Nanobody mutants against a rubrerythrin diiron-binding domain-containing protein

The target is a rubrerythrin diiron-binding domain-containing protein from Eubacteriales.

Target sequence, possibly a single domain: MPAKKRVQLIKAQQGELDAVIVYRRLAEAVDDKTSKKTFLRIAADEGKHASILKKYTNETLQARNFKAIVVTNLYKILGSRFTLKLLEKGELKAVEGYSQLVSDFPSIGDIIRDEAIHANLLKKM

Starting nanobody, numbered sequentially rather than by an antibody scheme: QLQLVESGGGLVQAGGSMRLSCAASRNVAGYAVGWHRQAPGKQRELVAKILVGVTDYADSVKGRFTISRDNTKNTVYLQMNSLKVEDTAVYYCAAFNPLGILRYWGQGTQVTVSS

Modelled complex:
Amino acid sequence: MPAKKRVQLIKAQQGELDAVIVYRRLAEAVDDKTSKKTFLRIAADEGKHASILKKYTNETLQARNFKAIVVTNLYKILGSRFTLKLLEKGELKAVEGYSQLVSDFPSIGDIIRDEAIHANLLKKM
Amino acid sequence: QLQLVESGGGLVQAGGSMRLSCAASRNVAGYAVGWHRQAPGKQRELVAKILVGVTDYADSVKGRFTISRDNTKNTVYLQMNSLKVEDTAVYYCAAFNPLGILRYWGQGTQVTVSS
Repeated sequence: MPAKKRVQLIKAQQGELDAVIVYRRLAEAVDDKTSKKTFLRIAADEGKHASILKKYTNETLQARNFKAIVVTNLYKILGSRFTLKLLEKGELKAVEGYSQLVSDFPSIGDIIRDEAIHANLLKKM
Repeated sequence: QLQLVESGGGLVQAGGSMRLSCAASRNVAGYAVGWHRQAPGKQRELVAKILVGVTDYADSVKGRFTISRDNTKNTVYLQMNSLKVEDTAVYYCAAFNPLGILRYWGQGTQVTVSS
């Protein structure tokens, strides 16, 4: 595996783990049952994506809280509309990044499909 | 302590354009930065905000105003086009650090749109 591709995969694996915390914290923060269910679905998918990437990297990484803190504070202070736009952009950026990797790492195809679905779910919220 | 200084305000004819600048005393790349305005006798309202290239606008300015950021100059801009008399206000820059729930305000710059 080229060193540049390995770094990209490890960074993606870390991002997926951190995203689990982000979406679980958002699910805790909302009262609306539909929004809560959507965030928990996305969190579960991000955990699955981290496992897919771990099969390629063979790295054990620890989830970090800083993005969850940022997103939760944005949600509370700047409102849901702006925060959901930021999350949607993040999902679409993930699609772009993974699209450059899928030819070398075919299991990423499942991740791309899920990230595009997540972007659409966040846009419609 | 973060300081914000607005500039670029003044008098402009309706239909005209004006660009406001908000200079920060240090790096604000991780901050959500925005512009608010307060017309005489009215409450301060959000006009625009930006974080990591994501923008949001008040409905009254969508399509006319554009917020942008130059991190190399620690400066956030508000490009105001197709100005209306109703845009007359003091414009304030605000920066929000989402890690610490800390918000900073500038002193404001007057924009006056004449008919």

All structures and binding changes described here are computational predictions, not measurements.

1. Thr55 to Tyr. In the starting nanobody, this CDR2 residue hydrogen bonds through its backbone to target Lys85. The mutation is predicted to be very damaging, and the starting design is kept. The mutant cannot be placed reliably on the target. A backbone bond needs no particular side chain, but a bulky ring may disturb the local conformation that presents it.

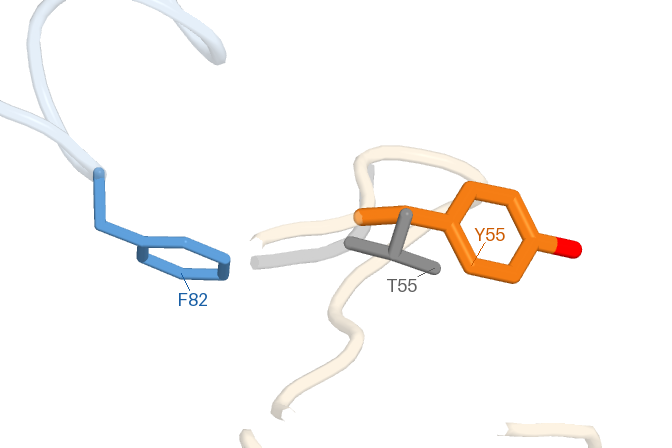
Thr55 to Tyr near target Phe82, with the old side chain in gray, the new one in orange and target residues in blue, as in all close-ups. Throughout, dashed lines are the polar contacts of just the one model drawn; some don't hold up in repeat predictions, and the text doesn't count them.

2. Val52 to Phe. The backbone of Val52, also in CDR2, hydrogen bonds to target Lys89. Predicted binding is stronger, and this mutant becomes the best design so far. Phe52 keeps the bond and adds packing against target Leu86, so the larger side chain probably covers nonpolar surface that valine cannot reach.

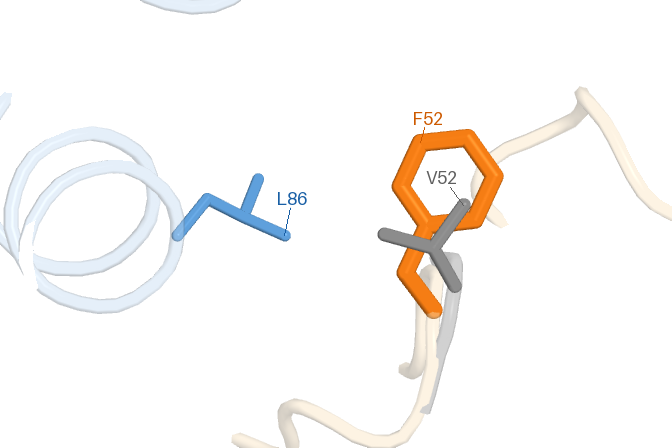
Val52 to Phe, with target Leu86.

3. Asp56 to Trp. The CDR2 aspartate forms salt bridges with target Arg81 and Lys85 and rests against Phe82. The mutant ranks far worse than the best design so far and is dropped. No dependable model of the complex emerges. Tryptophan cannot pair with these positive charges, a likely cause, although its bulk could also contribute.

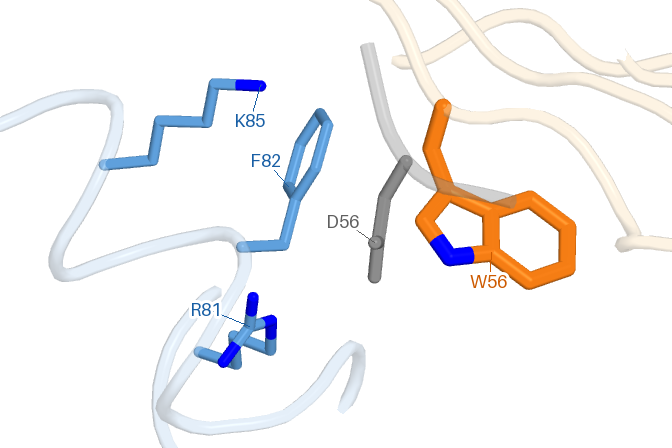
Asp56 to Trp, with target Arg81, Phe82 and Lys85.

4. Phe96 to Leu. This CDR3 ring lies against target Leu74, Ile77 and Leu78. The modelled interaction gets weaker, so Phe96 stays. Leucine reaches Ile77 and Leu78 but not Leu74. Nearby, binder Pro98 loses its packing with target Val70 and Leu74, and the backbone hydrogen bond to target Asn73 passes from Pro98 to binder Leu99. The ring appears both to cover a hydrophobic patch and to help position the loop.

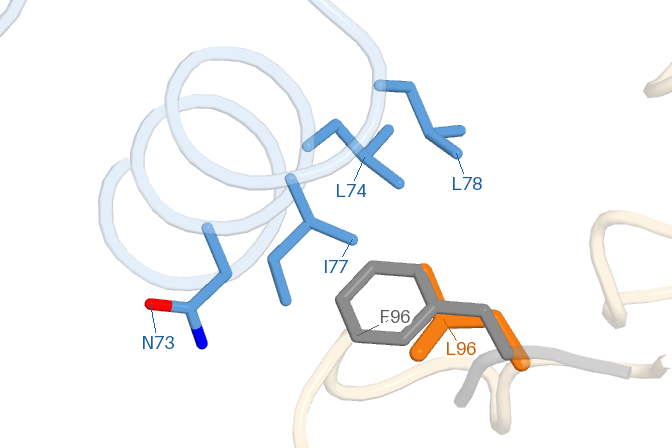
Phe96 to Leu, with target Asn73, Leu74, Ile77 and Leu78.

5. Leu51 to Val. From CDR2, Leu51 contacts target Leu74, Phe82 and Leu86. The mutation is predicted to destabilize the complex greatly and is not kept. The binding arrangement becomes uncertain. Valine is still hydrophobic, but it is shorter and branches closer to the backbone, so it may fail to fill the space among these residues.

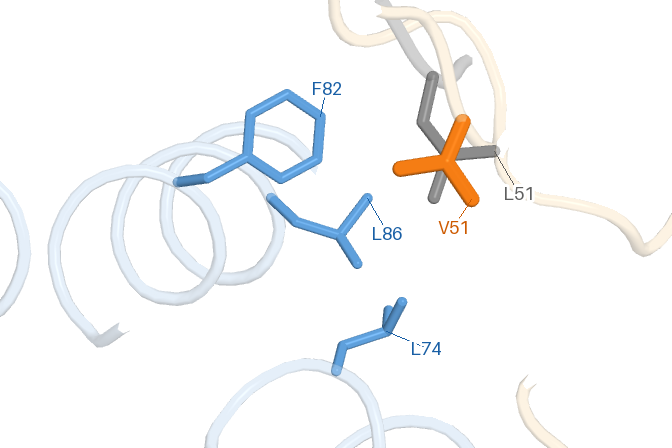
Leu51 to Val, with target Leu74, Phe82 and Leu86.

6. Ala32 to Asp. The small CDR1 side chain only grazes target Leu78. Predicted binding is much weaker, and the mutant is set aside. Its position on the target is unresolved. A plausible reason is that the carboxylate would have to shed water in nonpolar surroundings without gaining a charged partner.

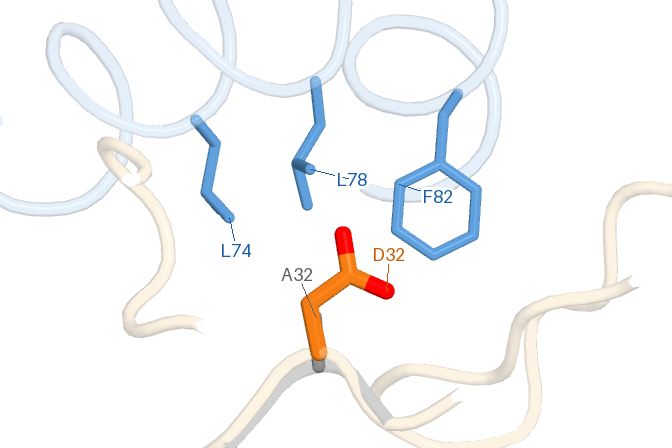
Ala32 to Asp, laid onto the earlier design's pose, with target Leu74, Leu78 and Phe82.

7. Pro98 to Val. This CDR3 proline sits against target Val70 and Leu74, and its backbone hydrogen bonds to Asn73. The mutant ranks far worse, so proline remains. No trustworthy contacts can be assigned to valine. Because both residues are nonpolar, the ring's shape or its restraint of the backbone is probably what matters.

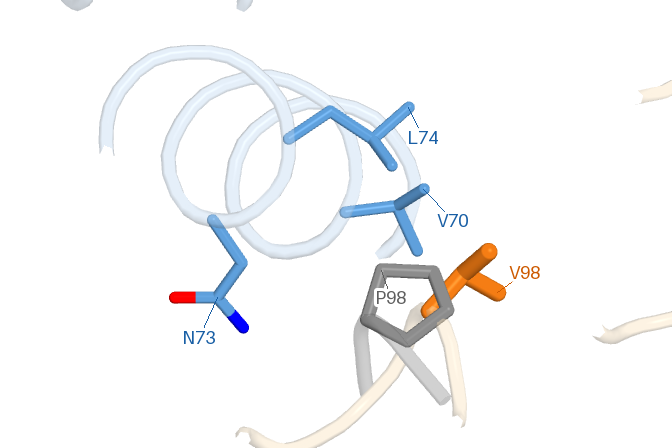
Pro98 to Val, with target Val70, Asn73 and Leu74.

8. Ala32 to Val. Alanine here makes only marginal contact with target Leu78. The mutation is predicted to stabilize the complex and joins Phe52 in the best design so far. Val32 packs against target Leu78 and Phe82. Binder Lys49 gains packing with target Leu78 and binder Leu99 with target Ile69, while binder Phe96 loses target Leu74. The added methyl groups seem to fill a small hydrophobic gap, which would also explain the result with aspartate.

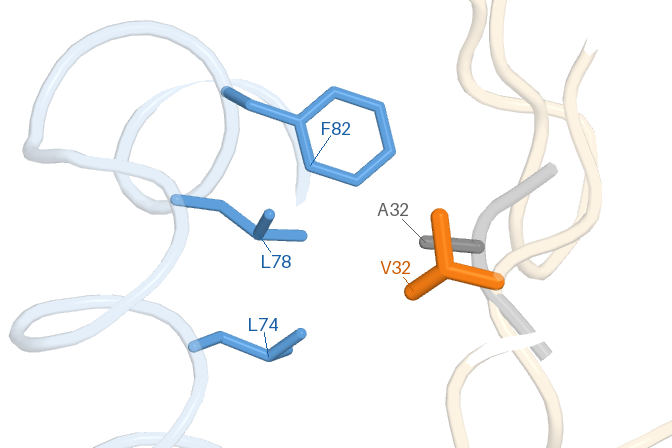
Ala32 to Val, with target Leu74, Leu78 and Phe82.

9. Thr55 to Phe. The threonine contributes a backbone hydrogen bond to target Lys85. Predicted binding is weaker than for the best design so far, and Thr55 is retained. Phenylalanine loses the bond and merely brushes target Phe82 and Lys85. Together with the tyrosine mutant, this suggests that an aromatic ring upsets the backbone geometry and offers little packing in return.

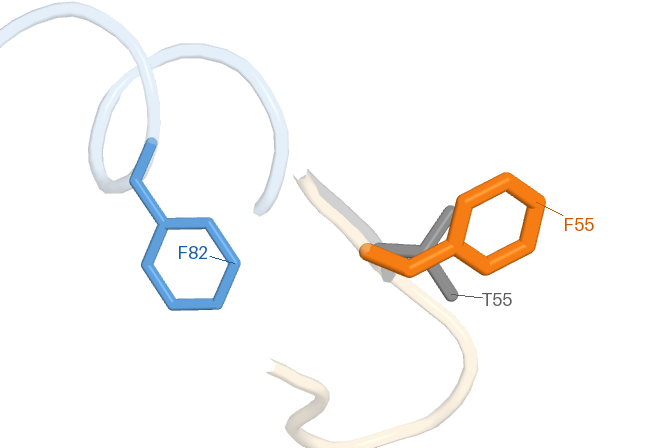
Thr55 to Phe, with target Phe82.

10. Tyr57 to Phe. This CDR2 tyrosine lies at the fringe of the interface, just within reach of target Arg81. The mutation is predicted to be tolerated, with essentially no change in rank, and is not carried forward. Phenylalanine makes the same faint contact, so the hydroxyl group appears to contribute little.

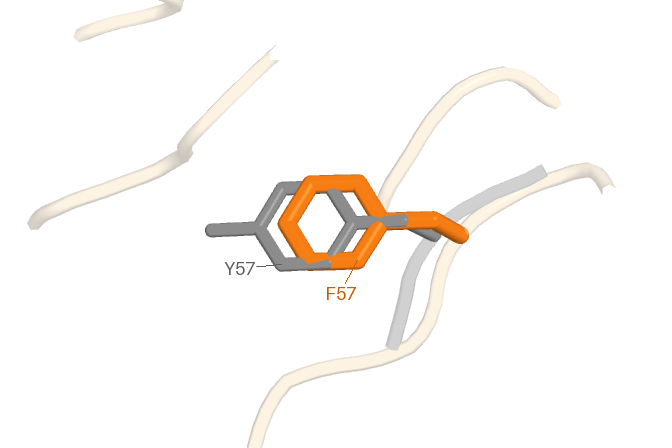
Tyr57 to Phe, with no target residue close enough to be drawn.

11. Val54 to Leu. In CDR2, Val54 nestles among target Phe82, Lys85, Leu86 and Lys89. The modelled interaction gets much weaker, and valine is kept. The mutant has no well-defined placement. The site, lined by hydrophobic residues and presumably the hydrocarbon stems of the lysines, may be too snug for a longer side chain.

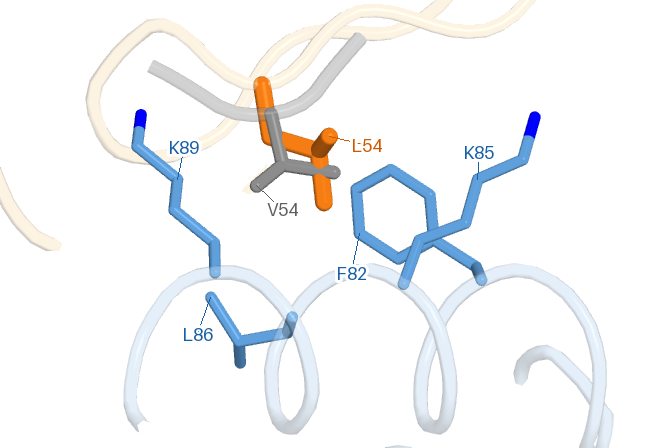
Val54 to Leu, with target Phe82, Lys85, Leu86 and Lys89.

12. Val32 to Leu. The valine contacts target Leu78 and Phe82. This mutation is predicted to be highly damaging, so Val32 stays. Leucine touches the same residues, but binder Lys49 and Phe96 both lose their packing with target Leu78, and binder Ile101 loses target Asn73. Leucine probably overfills the gap that valine fits and displaces its neighbours.

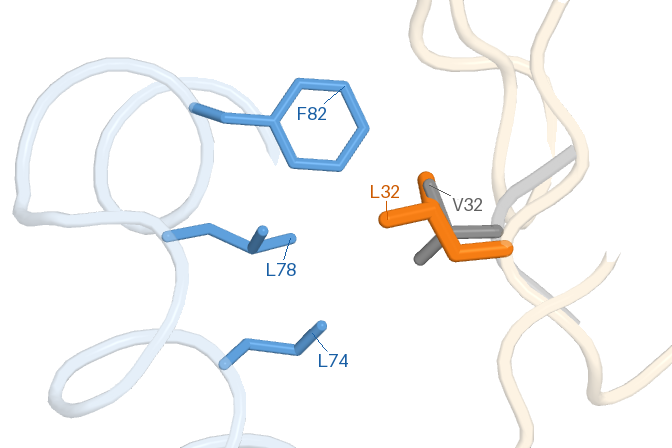
Val32 to Leu, with target Leu74, Leu78 and Phe82.

13. Leu99 to Tyr. This CDR3 leucine lies over target Phe66, Ile69 and Val70. The mutation is predicted to be advantageous, and the best design so far now carries Val32, Phe52 and Tyr99. Tyrosine has the same partners, while binder Asp56 loses its salt bridge to target Lys85. These contacts do not explain the gain, though a broad ring might cover the patch more fully.

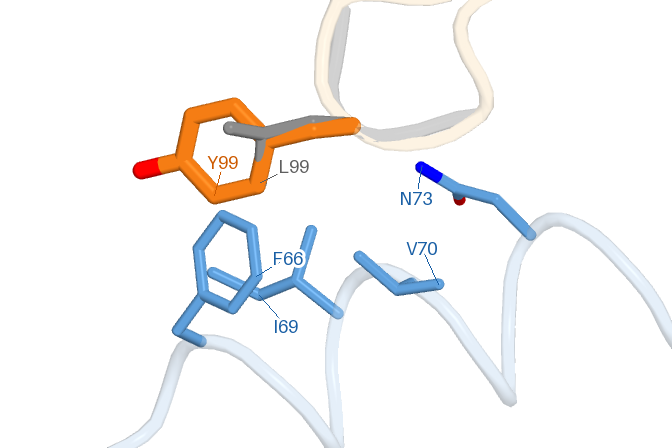
Leu99 to Tyr, with target Phe66, Ile69, Val70 and Asn73.

14. Val54 to Tyr. Valine is in contact with target Phe82, Lys85, Leu86 and Lys89. The mutant ranks far worse and is discarded. Tyrosine retains only Leu86 and Lys89. In addition, binder Val32 loses target Phe82, and binder Leu51 and Phe52 lose target Leu86. As with leucine at this position, excess size is the likely problem, here apparently prying adjacent residues off the target.

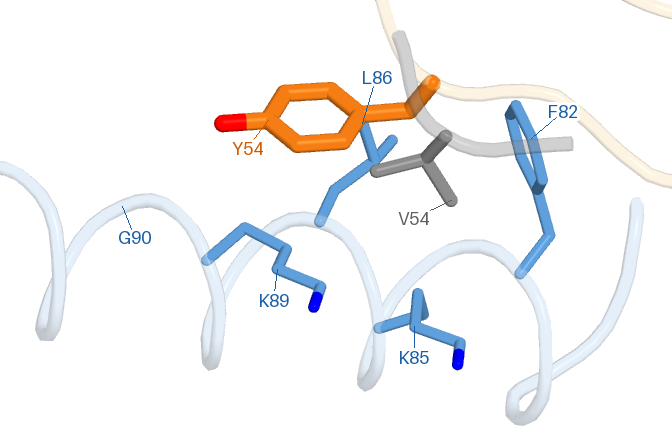
Val54 to Tyr, with target Phe82, Lys85, Leu86, Lys89 and Gly90.

15. Leu51 to Trp. In the best design so far, Leu51 rests against target Phe82 and Leu86. Predicted binding is far weaker, and leucine is retained. The model gives no reliable arrangement for the complex. The indole is probably too large for a space that valine seems too small to fill.

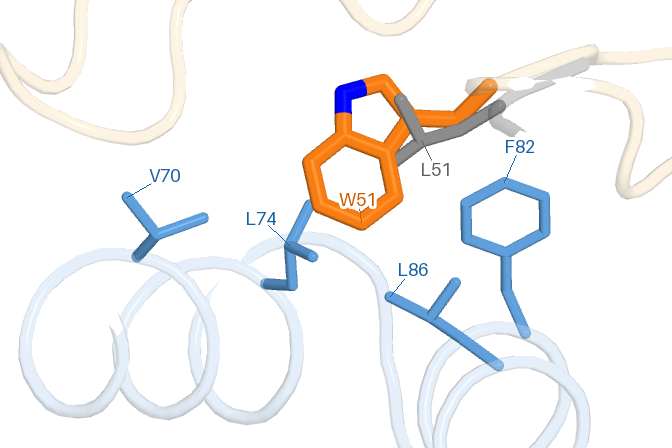
Leu51 to Trp, with target Val70, Leu74, Phe82 and Leu86.

16. Tyr99 to Lys. The tyrosine covers target Phe66, Ile69 and Val70. The mutation is predicted to destabilize the complex severely, so Tyr99 remains. Where the mutant would sit is unclear. This nonpolar patch accommodates leucine and tyrosine, and is likely a poor match for a flexible side chain with a charged tip.

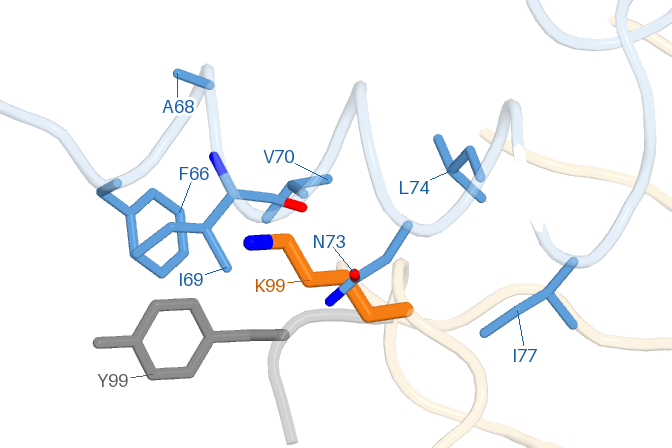
Tyr99 to Lys, laid onto the earlier design's pose, with target residues including Phe66, Ile69, Val70 and Asn73.

17. Leu51 to Pro. The leucine side chain meets target Phe82 and Leu86. With proline, the modelled interaction gets far weaker, and the mutation is not adopted. No credible bound structure is obtained. Proline lacks leucine's reach, and by removing a backbone NH and restricting rotation it may also distort CDR2.

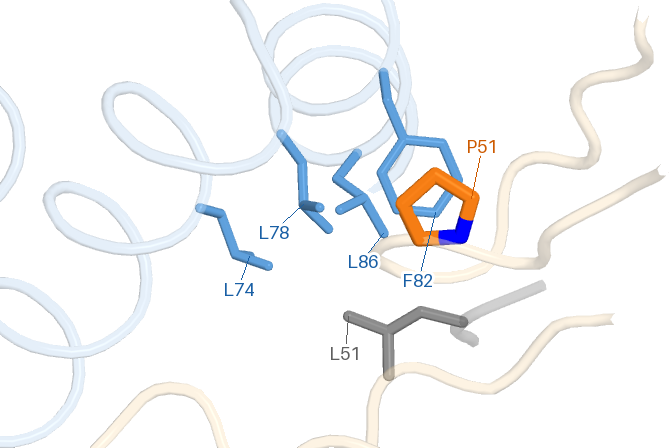
Leu51 to Pro, laid onto the earlier design's pose, with target Leu74, Leu78, Phe82 and Leu86.

18. Gly53 to Trp. This CDR2 glycine has only glancing contact with target Lys89. The mutant ranks worse, and glycine stays. Tryptophan spreads across target Leu86, Lys89, Gly90 and Lys93, and binder Lys62 no longer lies near the like charge of target Arg81. However, binder Phe52 loses its backbone hydrogen bond to target Lys89, and binder Val32 loses target Phe82. The new packing apparently does not repay these losses, and the turn may need glycine's flexibility.

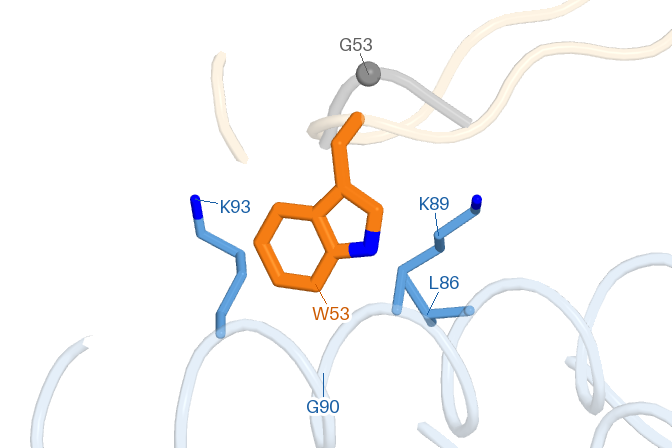
Gly53 to Trp, with target Leu86, Lys89, Gly90 and Lys93.

The best design overall is mutant 13, which combines Ala32 to Val, Val52 to Phe and Leu99 to Tyr. It ranks far better than the starting nanobody, and its interface is predicted with confidence.

Final sequence: QLQLVESGGGLVQAGGSMRLSCAASRNVAGYVVGWHRQAPGKQRELVAKILFGVTDYADSVKGRFTISRDNTKNTVYLQMNSLKVEDTAVYYCAAFNPYGILRYWGQGTQVTVSS

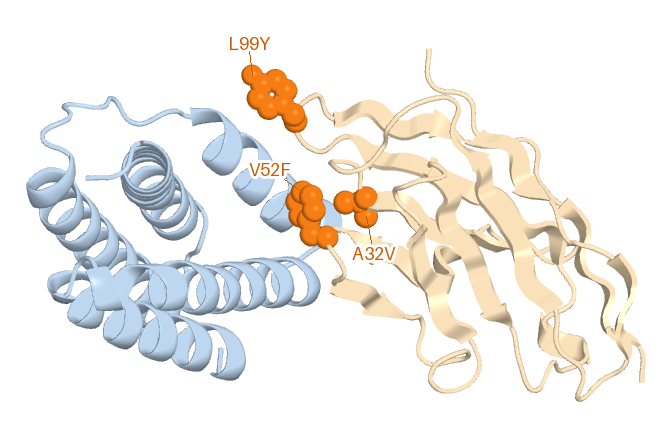
The whole final complex, with the target in pale blue, the binder in pale orange and the side chains that differ from the start as orange spheres.

The predictions favor a binder that covers the target's helical, largely hydrophobic surface with closely fitted side chains. Around target Leu78, Phe82 and Leu86, this means valine at binder position 32, leucine at 51 and valine at 54. Aromatic rings are preferred at binder position 52 against target Leu86, at 96 against Ile77 and Leu78, and at 99 against Phe66, Ile69 and Val70. Binder Pro98 adds rigid packing against target Val70 and Leu74, while binder Lys49 and Ile101 also make contact but are not varied. The favored polar contacts are a salt bridge from binder Asp56 to target Arg81, and backbone hydrogen bonds from binder Phe52, Thr55 and Pro98 to target Lys89, Lys85 and Asn73, respectively.

The predictions disfavor charge facing the nonpolar patches, as with aspartate at binder position 32 or lysine at 99. They also argue against side chains larger than valine at 32 and 54, shorter or much bulkier ones at 51, aromatic rings at 53 and 55, and giving up Asp56, Phe96 or Pro98. Added bulk is favored only where it appears to fit without displacing the rest of the interface.